# Fitting a nanobody to a DUF952 protein

The binder, a nanobody, covers a surface made mostly of loops, edged by a helix and a strand, on a DUF952 domain-containing protein from Paracholeplasma. Prolines and other nonpolar side chains lie there among charged ones. The structures and binding outcomes here all come from computer prediction, not measurement.

Target sequence: MIIVNMPMALIDEQPLGISLLENNPFIHASTPELFHRVLPKLIDKTDLAIILIDETKLDSVVKYEDKNNNQLFYPHIYGPINRAAIVSIHPFVVKDGQWIPPERIASDFEF

Starting nanobody: DVQLQASGGGSVQAGGSLRLSCVASQNVTDFHILGWYRQVPGSQRERVALIVREKTYYAGSVEGRFTISRDNAKNSIYLQMNNLKPEDSAVYYCRATDKNIYWGQGTQVTVSS

A model of the two together, with the target as the first chain:
Amino acid sequence: MIIVNMPMALIDEQPLGISLLENNPFIHASTPELFHRVLPKLIDKTDLAIILIDETKLDSVVKYEDKNNNQLFYPHIYGPINRAAIVSIHPFVVKDGQWIPPERIASDFEF
Amino acid sequence: DVQLQASGGGSVQAGGSLRLSCVASQNVTDFHILGWYRQVPGSQRERVALIVREKTYYAGSVEGRFTISRDNAKNSIYLQMNNLKPEDSAVYYCRATDKNIYWGQGTQVTVSS
Repeated sequence: MIIVNMPMALIDEQPLGISLLENNPFIHASTPELFHRVLPKLIDKTDLAIILIDETKLDSVVKYEDKNNNQLFYPHIYGPINRAAIVSIHPFVVKDGQWIPPERIASDFEF
Repeated sequence: DVQLQASGGGSVQAGGSLRLSCVASQNVTDFHILGWYRQVPGSQRERVALIVREKTYYAGSVEGRFTISRDNAKNSIYLQMNNLKPEDSAVYYCRATDKNIYWGQGTQVTVSS
């Protein structure tokens, strides 16, 4: 399972995430194990969605890459996200500077 | 070092056709995303068409009129543009993506009424 955050306004795109590829070679994703490292970049953004993806159902190529040369390999999605690969979509909710994970998926994000 | 050489632009009357070509300096199968973009002066480049693996995607304004394709033996990407309109006038850029974005130098398309 991999995770994408994007503006809530984009969740109805057909195909999903295609506008994110205008200025980036791929869609940034994370894993439940690495998501805590991404949180500081997301806390101050408004109106985000969190999208859970079964990468085995993606039509686009996924590569695990170490962009920062720190031995942390993040999934990069080289193309849009087909609907069959989406497990679930949730609001990305922040309260008092802390992410409030959706109850149904909270156990998937153990650090 | 990736180089993309775009060609095939020119002037055409509305309703006409053009075929753009883009030759890559390496196998086009090495890229994850292949595409054509266009730019009118004073605006941002906009997506026209993409190839992602076996699937193609088009901007709504060109769907049904334009066809993106590739020829792996010639290391080439094509854009067949039919039923051209004055609003299709722009500089057209081919683009290829691996972990980086690579742009062609562009080819001018001018469609007159």

Numbering runs sequentially along each chain, not by an antibody scheme. Residues belong to the binder unless marked as the target's. Each mutant is made from, and compared with, the best design so far, called the parent sequence.

## Contacts across the three CDRs

What does His32Val + Arg53Val + Arg95Ile do?

Prediction: The mutant comes out far behind, with no reliable pose. In the parent sequence, His32 hydrogen-bonds to target Lys63, Arg53 to the backbone of target Asp59, and Arg95 to the backbone of target Leu21 and Glu22. Nonpolar side chains cannot make these bonds, which may explain the loss.

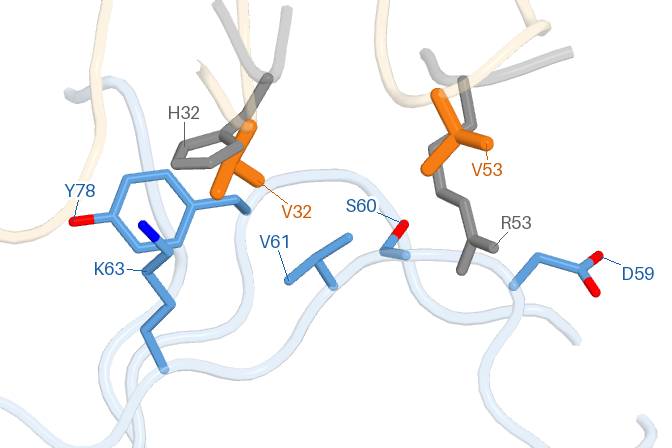
His32Val and Arg53Val near target Asp59, Lys63 and Tyr78, with old side chains gray, new ones orange and target residues blue. Each close-up shows one of several predicted models, with close polar atoms joined by dashes; the description keeps to bonds found in a majority of the models.

How does His32Lys + Thr97Val + Ile101Arg fare?

Prediction: It falls far behind and cannot be placed confidently. Lys32 could repel target Lys63, while Arg101 brings charge where isoleucine rests against target Asn24 and Pro25. Val97 removes a hydroxyl beside that proline.

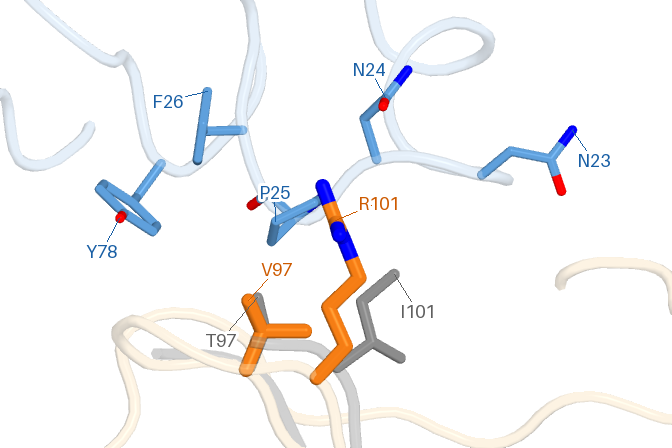
Ile101Arg and Thr97Val, overlaid on the parent pose, near target Asn24 and Pro25.

What follows from Ile33Val + Val52Gly + Asp98Thr?

Prediction: This mutant trails badly, its placement uncertain. Ile33 lies against target Leu21 and Tyr78, and Val52 against target Pro80, so shrinking both plausibly costs nonpolar contact. Asp98 only grazes the target.

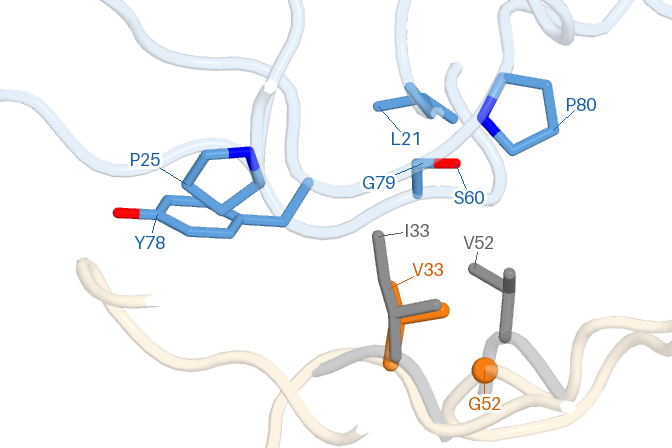
Ile33Val and Val52Gly near target Leu21, Tyr78 and Pro80.

Where does Arg53Lys + Asp98Asn + Ile101Pro land?

Prediction: Far behind, without a dependable pose. Lysine keeps the charge of Arg53 but may miss its bond to the backbone of target Asp59. Proline constrains CDR3 and could disturb the contact with target Asn24 and Pro25.

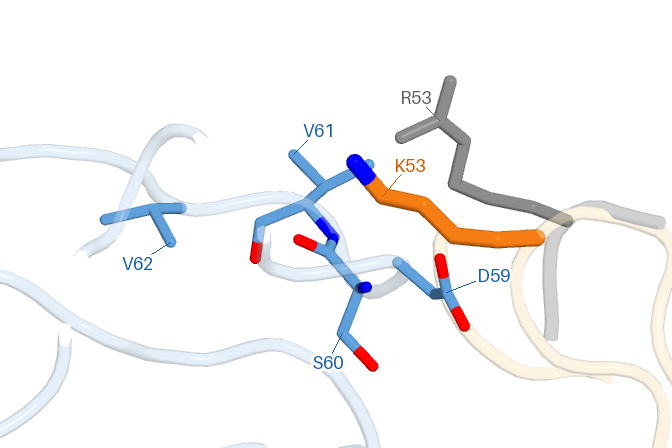
Arg53Lys, overlaid on the parent pose, near target Asp59, Ser60 and Val61.

## CDR3 and its neighbours

What does Asp98Asn do alone?

Prediction: It comes out far behind, and no convincing complex forms. Asp98 only brushes target Pro25 and Tyr78, so its contacts do not explain why swapping acid for amide matters so much.

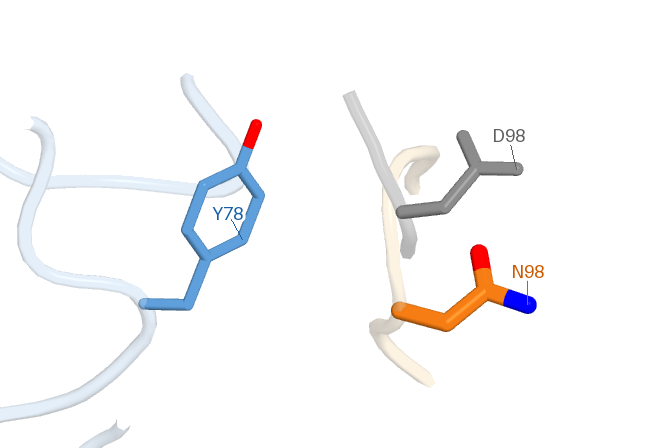
Asp98Asn beside target Tyr78.

What is the effect of Arg95Leu?

Prediction: The mutant drops far behind, with no settled pose. Arginine can donate hydrogen bonds to the backbone carbonyls of target Leu21 and Glu22, and leucine's side chain cannot. This isolated substitution suggests those bonds anchor the interface.

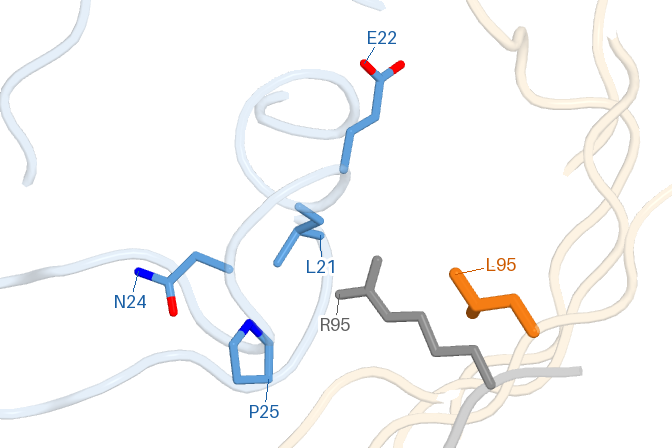
Arg95Leu near target Leu21, Glu22 and Asn24.

How does Ile33Val + Val52Leu + Asn100Ser compare?

Prediction: The parent sequence stays far ahead, and the mutant's pose is unresolved. Val33 may reach target Leu21 and Tyr78 less well, and Leu52 changes the shape facing target Pro80. Asn100 hardly meets the target. No single cause can be assigned.

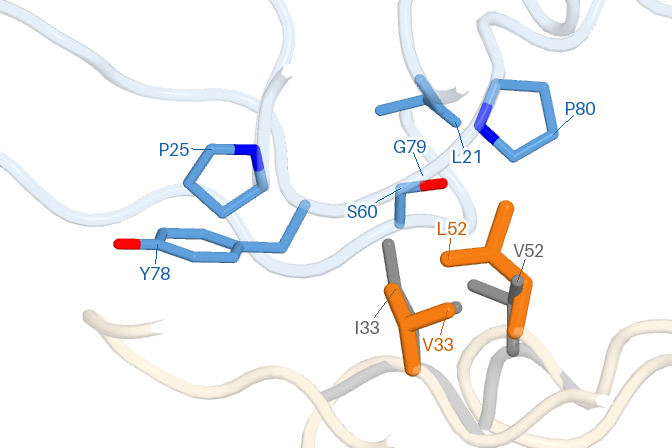
Val52Leu and Ile33Val, overlaid on the parent pose, near target Leu21, Tyr78 and Pro80.

What comes of Asp98Asn + Lys99Tyr + Asn100Glu?

Prediction: It comes out ahead and becomes the parent sequence. Lys99 makes only glancing contacts, whereas Tyr99 rests against target Phe26, Glu65 and Lys67. Positions 98 and 100 stay marginal. The added packing is a plausible cause, though not isolated, and Asn98 is evidently tolerated in this company.

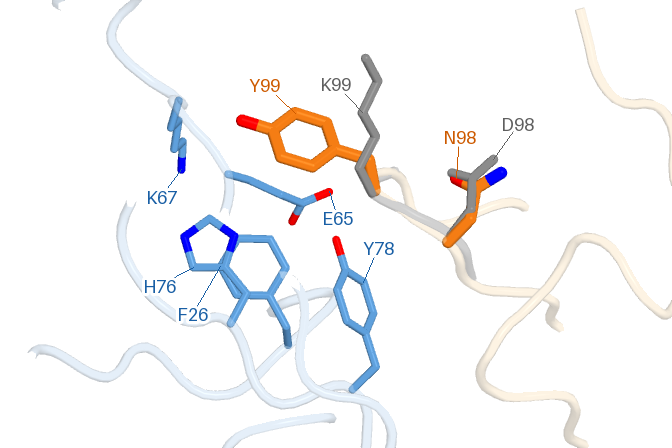
Lys99Tyr and Asp98Asn near target Phe26, Glu65, Lys67 and Tyr78.

What happens with Tyr57Asp + Thr97Gly + Glu100Thr?

Prediction: The mutant finishes far behind, lacking a trustworthy pose. It removes the ring lying on target Pro15 and Pro80 and the threonine touching target Pro25, and alters peripheral position 100. Glycine may also loosen CDR3, but the effects cannot be separated.

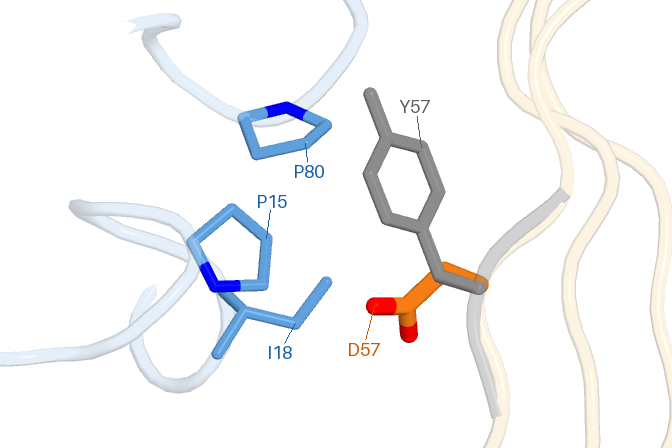
Tyr57Asp, overlaid on the parent pose, near target Pro15, Ile18 and Pro80.

How does Tyr99Met fare?

Prediction: Methionine comes out ahead and is carried forward. It gives up target Phe26 but keeps target Glu65 and Lys67, and both Met99 and Asn98 gain backbone hydrogen bonds with target Tyr78. A flexible side chain may let the loop settle closer. Elsewhere, Tyr37 loses contact with target Glu22, and Val52 with target Pro80.

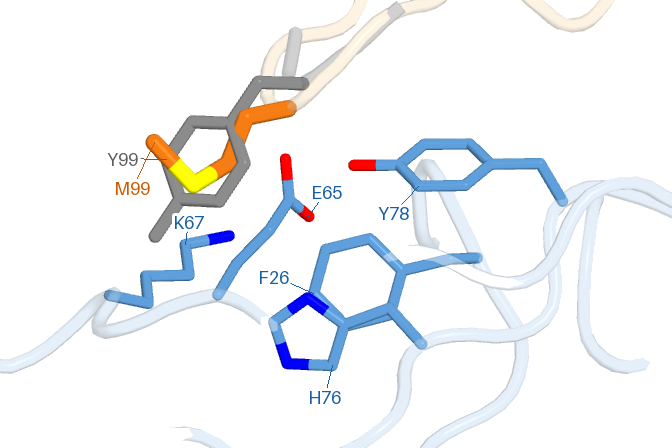
Tyr99Met near target Phe26, Glu65, Lys67 and Tyr78.

## CDR1 and its neighbours

What does Ile33Leu + Arg53Gly + Thr97Gln do?

Prediction: It lands far behind, in a shifted pose. Position 33 moves from target Leu21 and Tyr78 to target Pro80, Gly53 makes no lasting contact, and His32 leaves target Lys63 and Tyr78. A new hydrogen bond from Gln97 to the backbone of target Pro25, and added packing by Tyr37 and Leu50, apparently do not compensate.

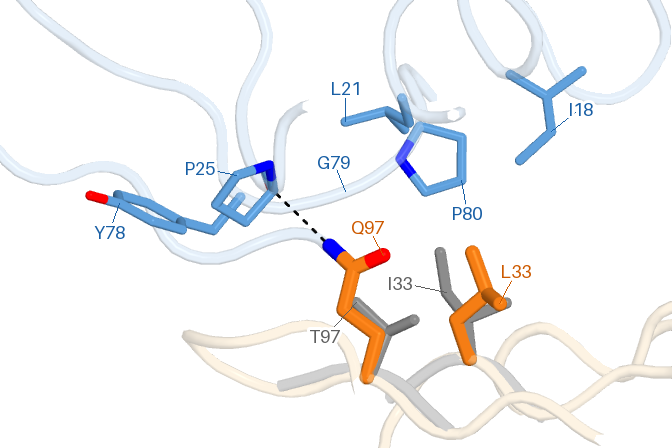
Ile33Leu and Thr97Gln near target Leu21, Pro25, Tyr78 and Pro80, with the old binder overlaid on the new pose.

What is the effect of His32Glu?

Prediction: The mutant comes out about level, so His32 stays. Glutamate keeps the packing against target Lys63 and Tyr78 and adds a salt bridge to the lysine. The cost of taking water away from both charges may cancel that gain.

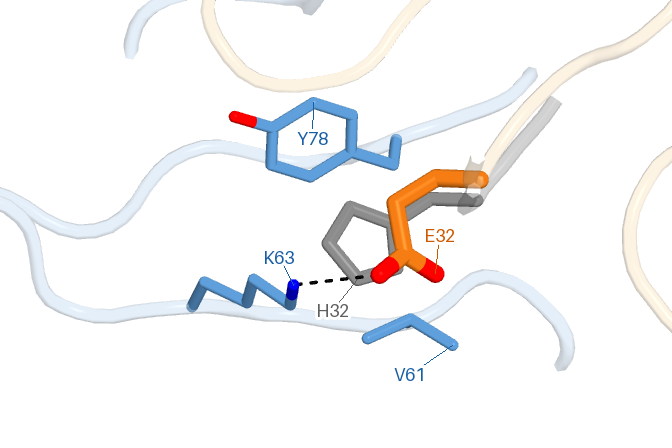
His32Glu near target Val61, Lys63 and Tyr78.

## CDR2 and the CDR3 edge

Where does Tyr57Trp + Glu100Ser + Ile101Thr land?

Prediction: Far behind, with no credible placement. Tryptophan may crowd target Pro15 and Pro80, while threonine offers less nonpolar surface to target Asn24 and Pro25. Glu100 only skims that last proline.

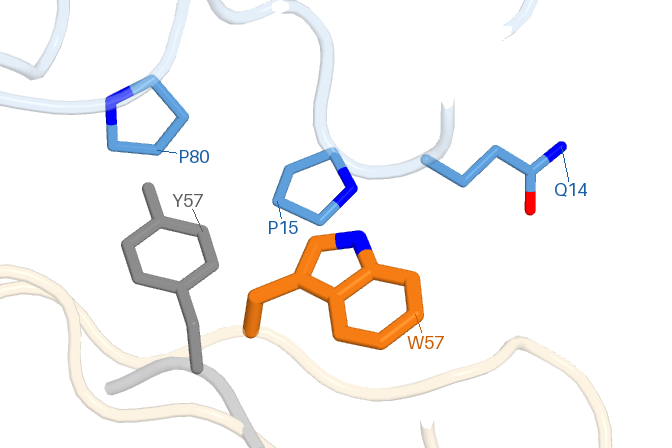
Tyr57Trp near target Gln14, Pro15 and Pro80.

What follows from Val52Tyr + Lys55Arg + Tyr57Asp?

Prediction: This mutant moves ahead and becomes the parent sequence. Tyr52 keeps valine's current contacts with target Ser60 and Gly79 and adds target Pro80, while Asp57 lets go of that proline and retains target Pro15. Arg55 preserves the salt bridge to target Asp59. Arg53 gains a hydrogen bond to the backbone of target Leu58, though framework Arg47 loses its salt bridge to target Glu22. One ring seems to take over from another, but the credit belongs to the set.

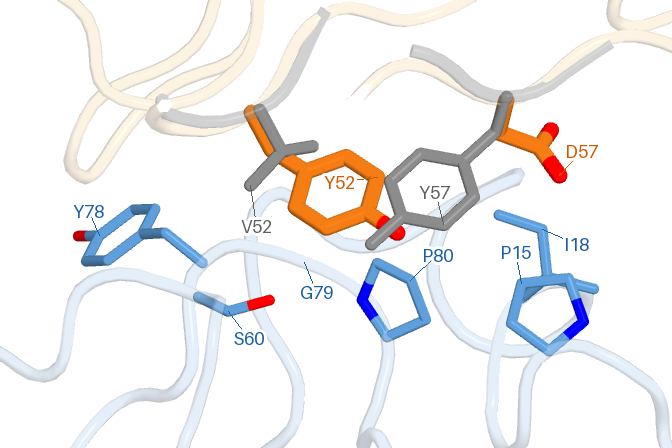
Val52Tyr and Tyr57Asp near target Pro15, Ser60, Gly79 and Pro80.

How does Tyr52Val + Met99Asn + Glu100Asn compare?

Prediction: It slips far behind, and the pose becomes doubtful. The ring on target Pro80 is gone, and short, polar Asn99 probably cannot match methionine's reach along target Glu65 and Lys67. Position 100 has little contact to lose.

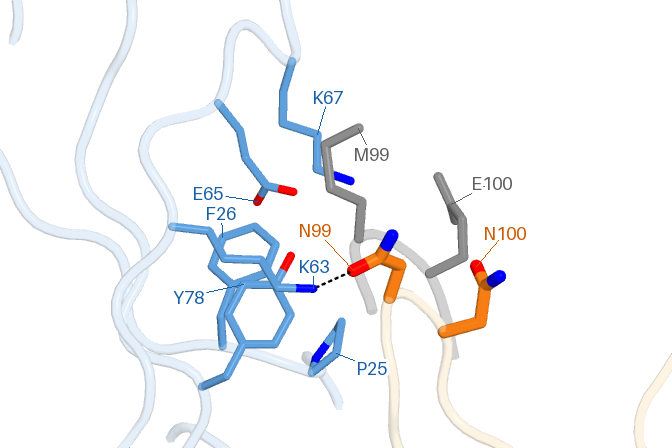
Met99Asn and Glu100Asn near target Pro25, Glu65, Lys67 and Tyr78.

What does Asp57Tyr do?

Prediction: The reversal comes out far behind, and the pose shifts. Tyr57 adds target Gln14 to its contact with target Pro15, but Ile33 slides from target Leu21 and Tyr78 to target Pro80, and His32 leaves target Lys63, despite new hydrogen bonds elsewhere. Since Tyr57 is accommodated alongside Val52, tyrosines at both positions may compete for room.

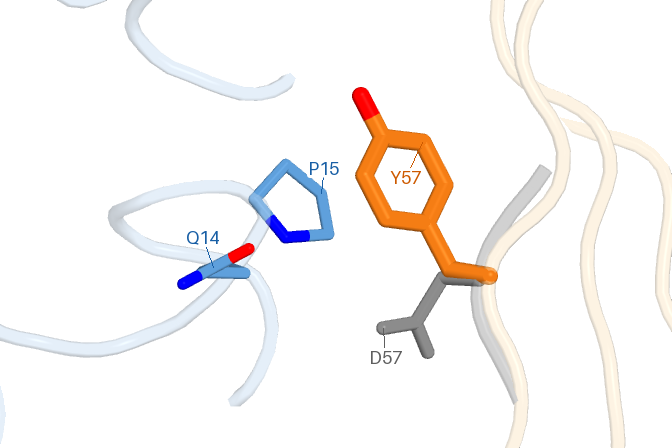
Asp57Tyr near target Gln14 and Pro15, with the old binder overlaid on the new pose.

## What this surface asks of a binder

The best design carries Val52Tyr + Lys55Arg + Tyr57Asp + Asp98Asn + Lys99Met + Asn100Glu. It comes out far ahead of the start in the prediction, with a confidently modelled interface.

Final nanobody: DVQLQASGGGSVQAGGSLRLSCVASQNVTDFHILGWYRQVPGSQRERVALIYRERTDYAGSVEGRFTISRDNAKNSIYLQMNNLKPEDSAVYYCRATNMEIYWGQGTQVTVSS

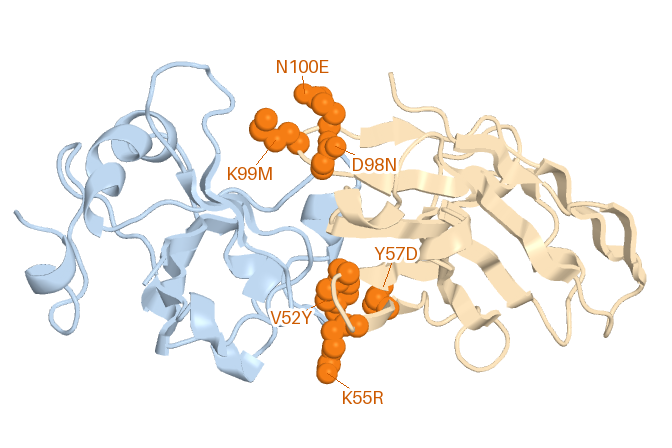
The final complex, with the target pale blue, the binder pale orange and side chains that differ from the start as orange spheres.

The predictions favor arginine at 95, bonded to the backbone of target Leu21, Glu22 and Asn24, and flexible methionine at 99, along target Glu65 and Lys67, with the CDR3 backbone bonded to target Tyr78. In CDR2 they favor Tyr52 over target Pro80 paired with small Asp57, Arg53 reaching the target backbone, and a positive charge at 55 facing target Asp59. Histidine or glutamate at 32 suits target Lys63.

Ile33 against target Leu21 and Tyr78, and Thr97 and Ile101 against target Pro25, appear worth keeping, though they and Arg53 are only ever changed in combination. The predictions argue against a nonpolar residue at 95, against Tyr57 alongside Tyr52 and Arg55, and against Asn98 without the accompanying changes in its loop.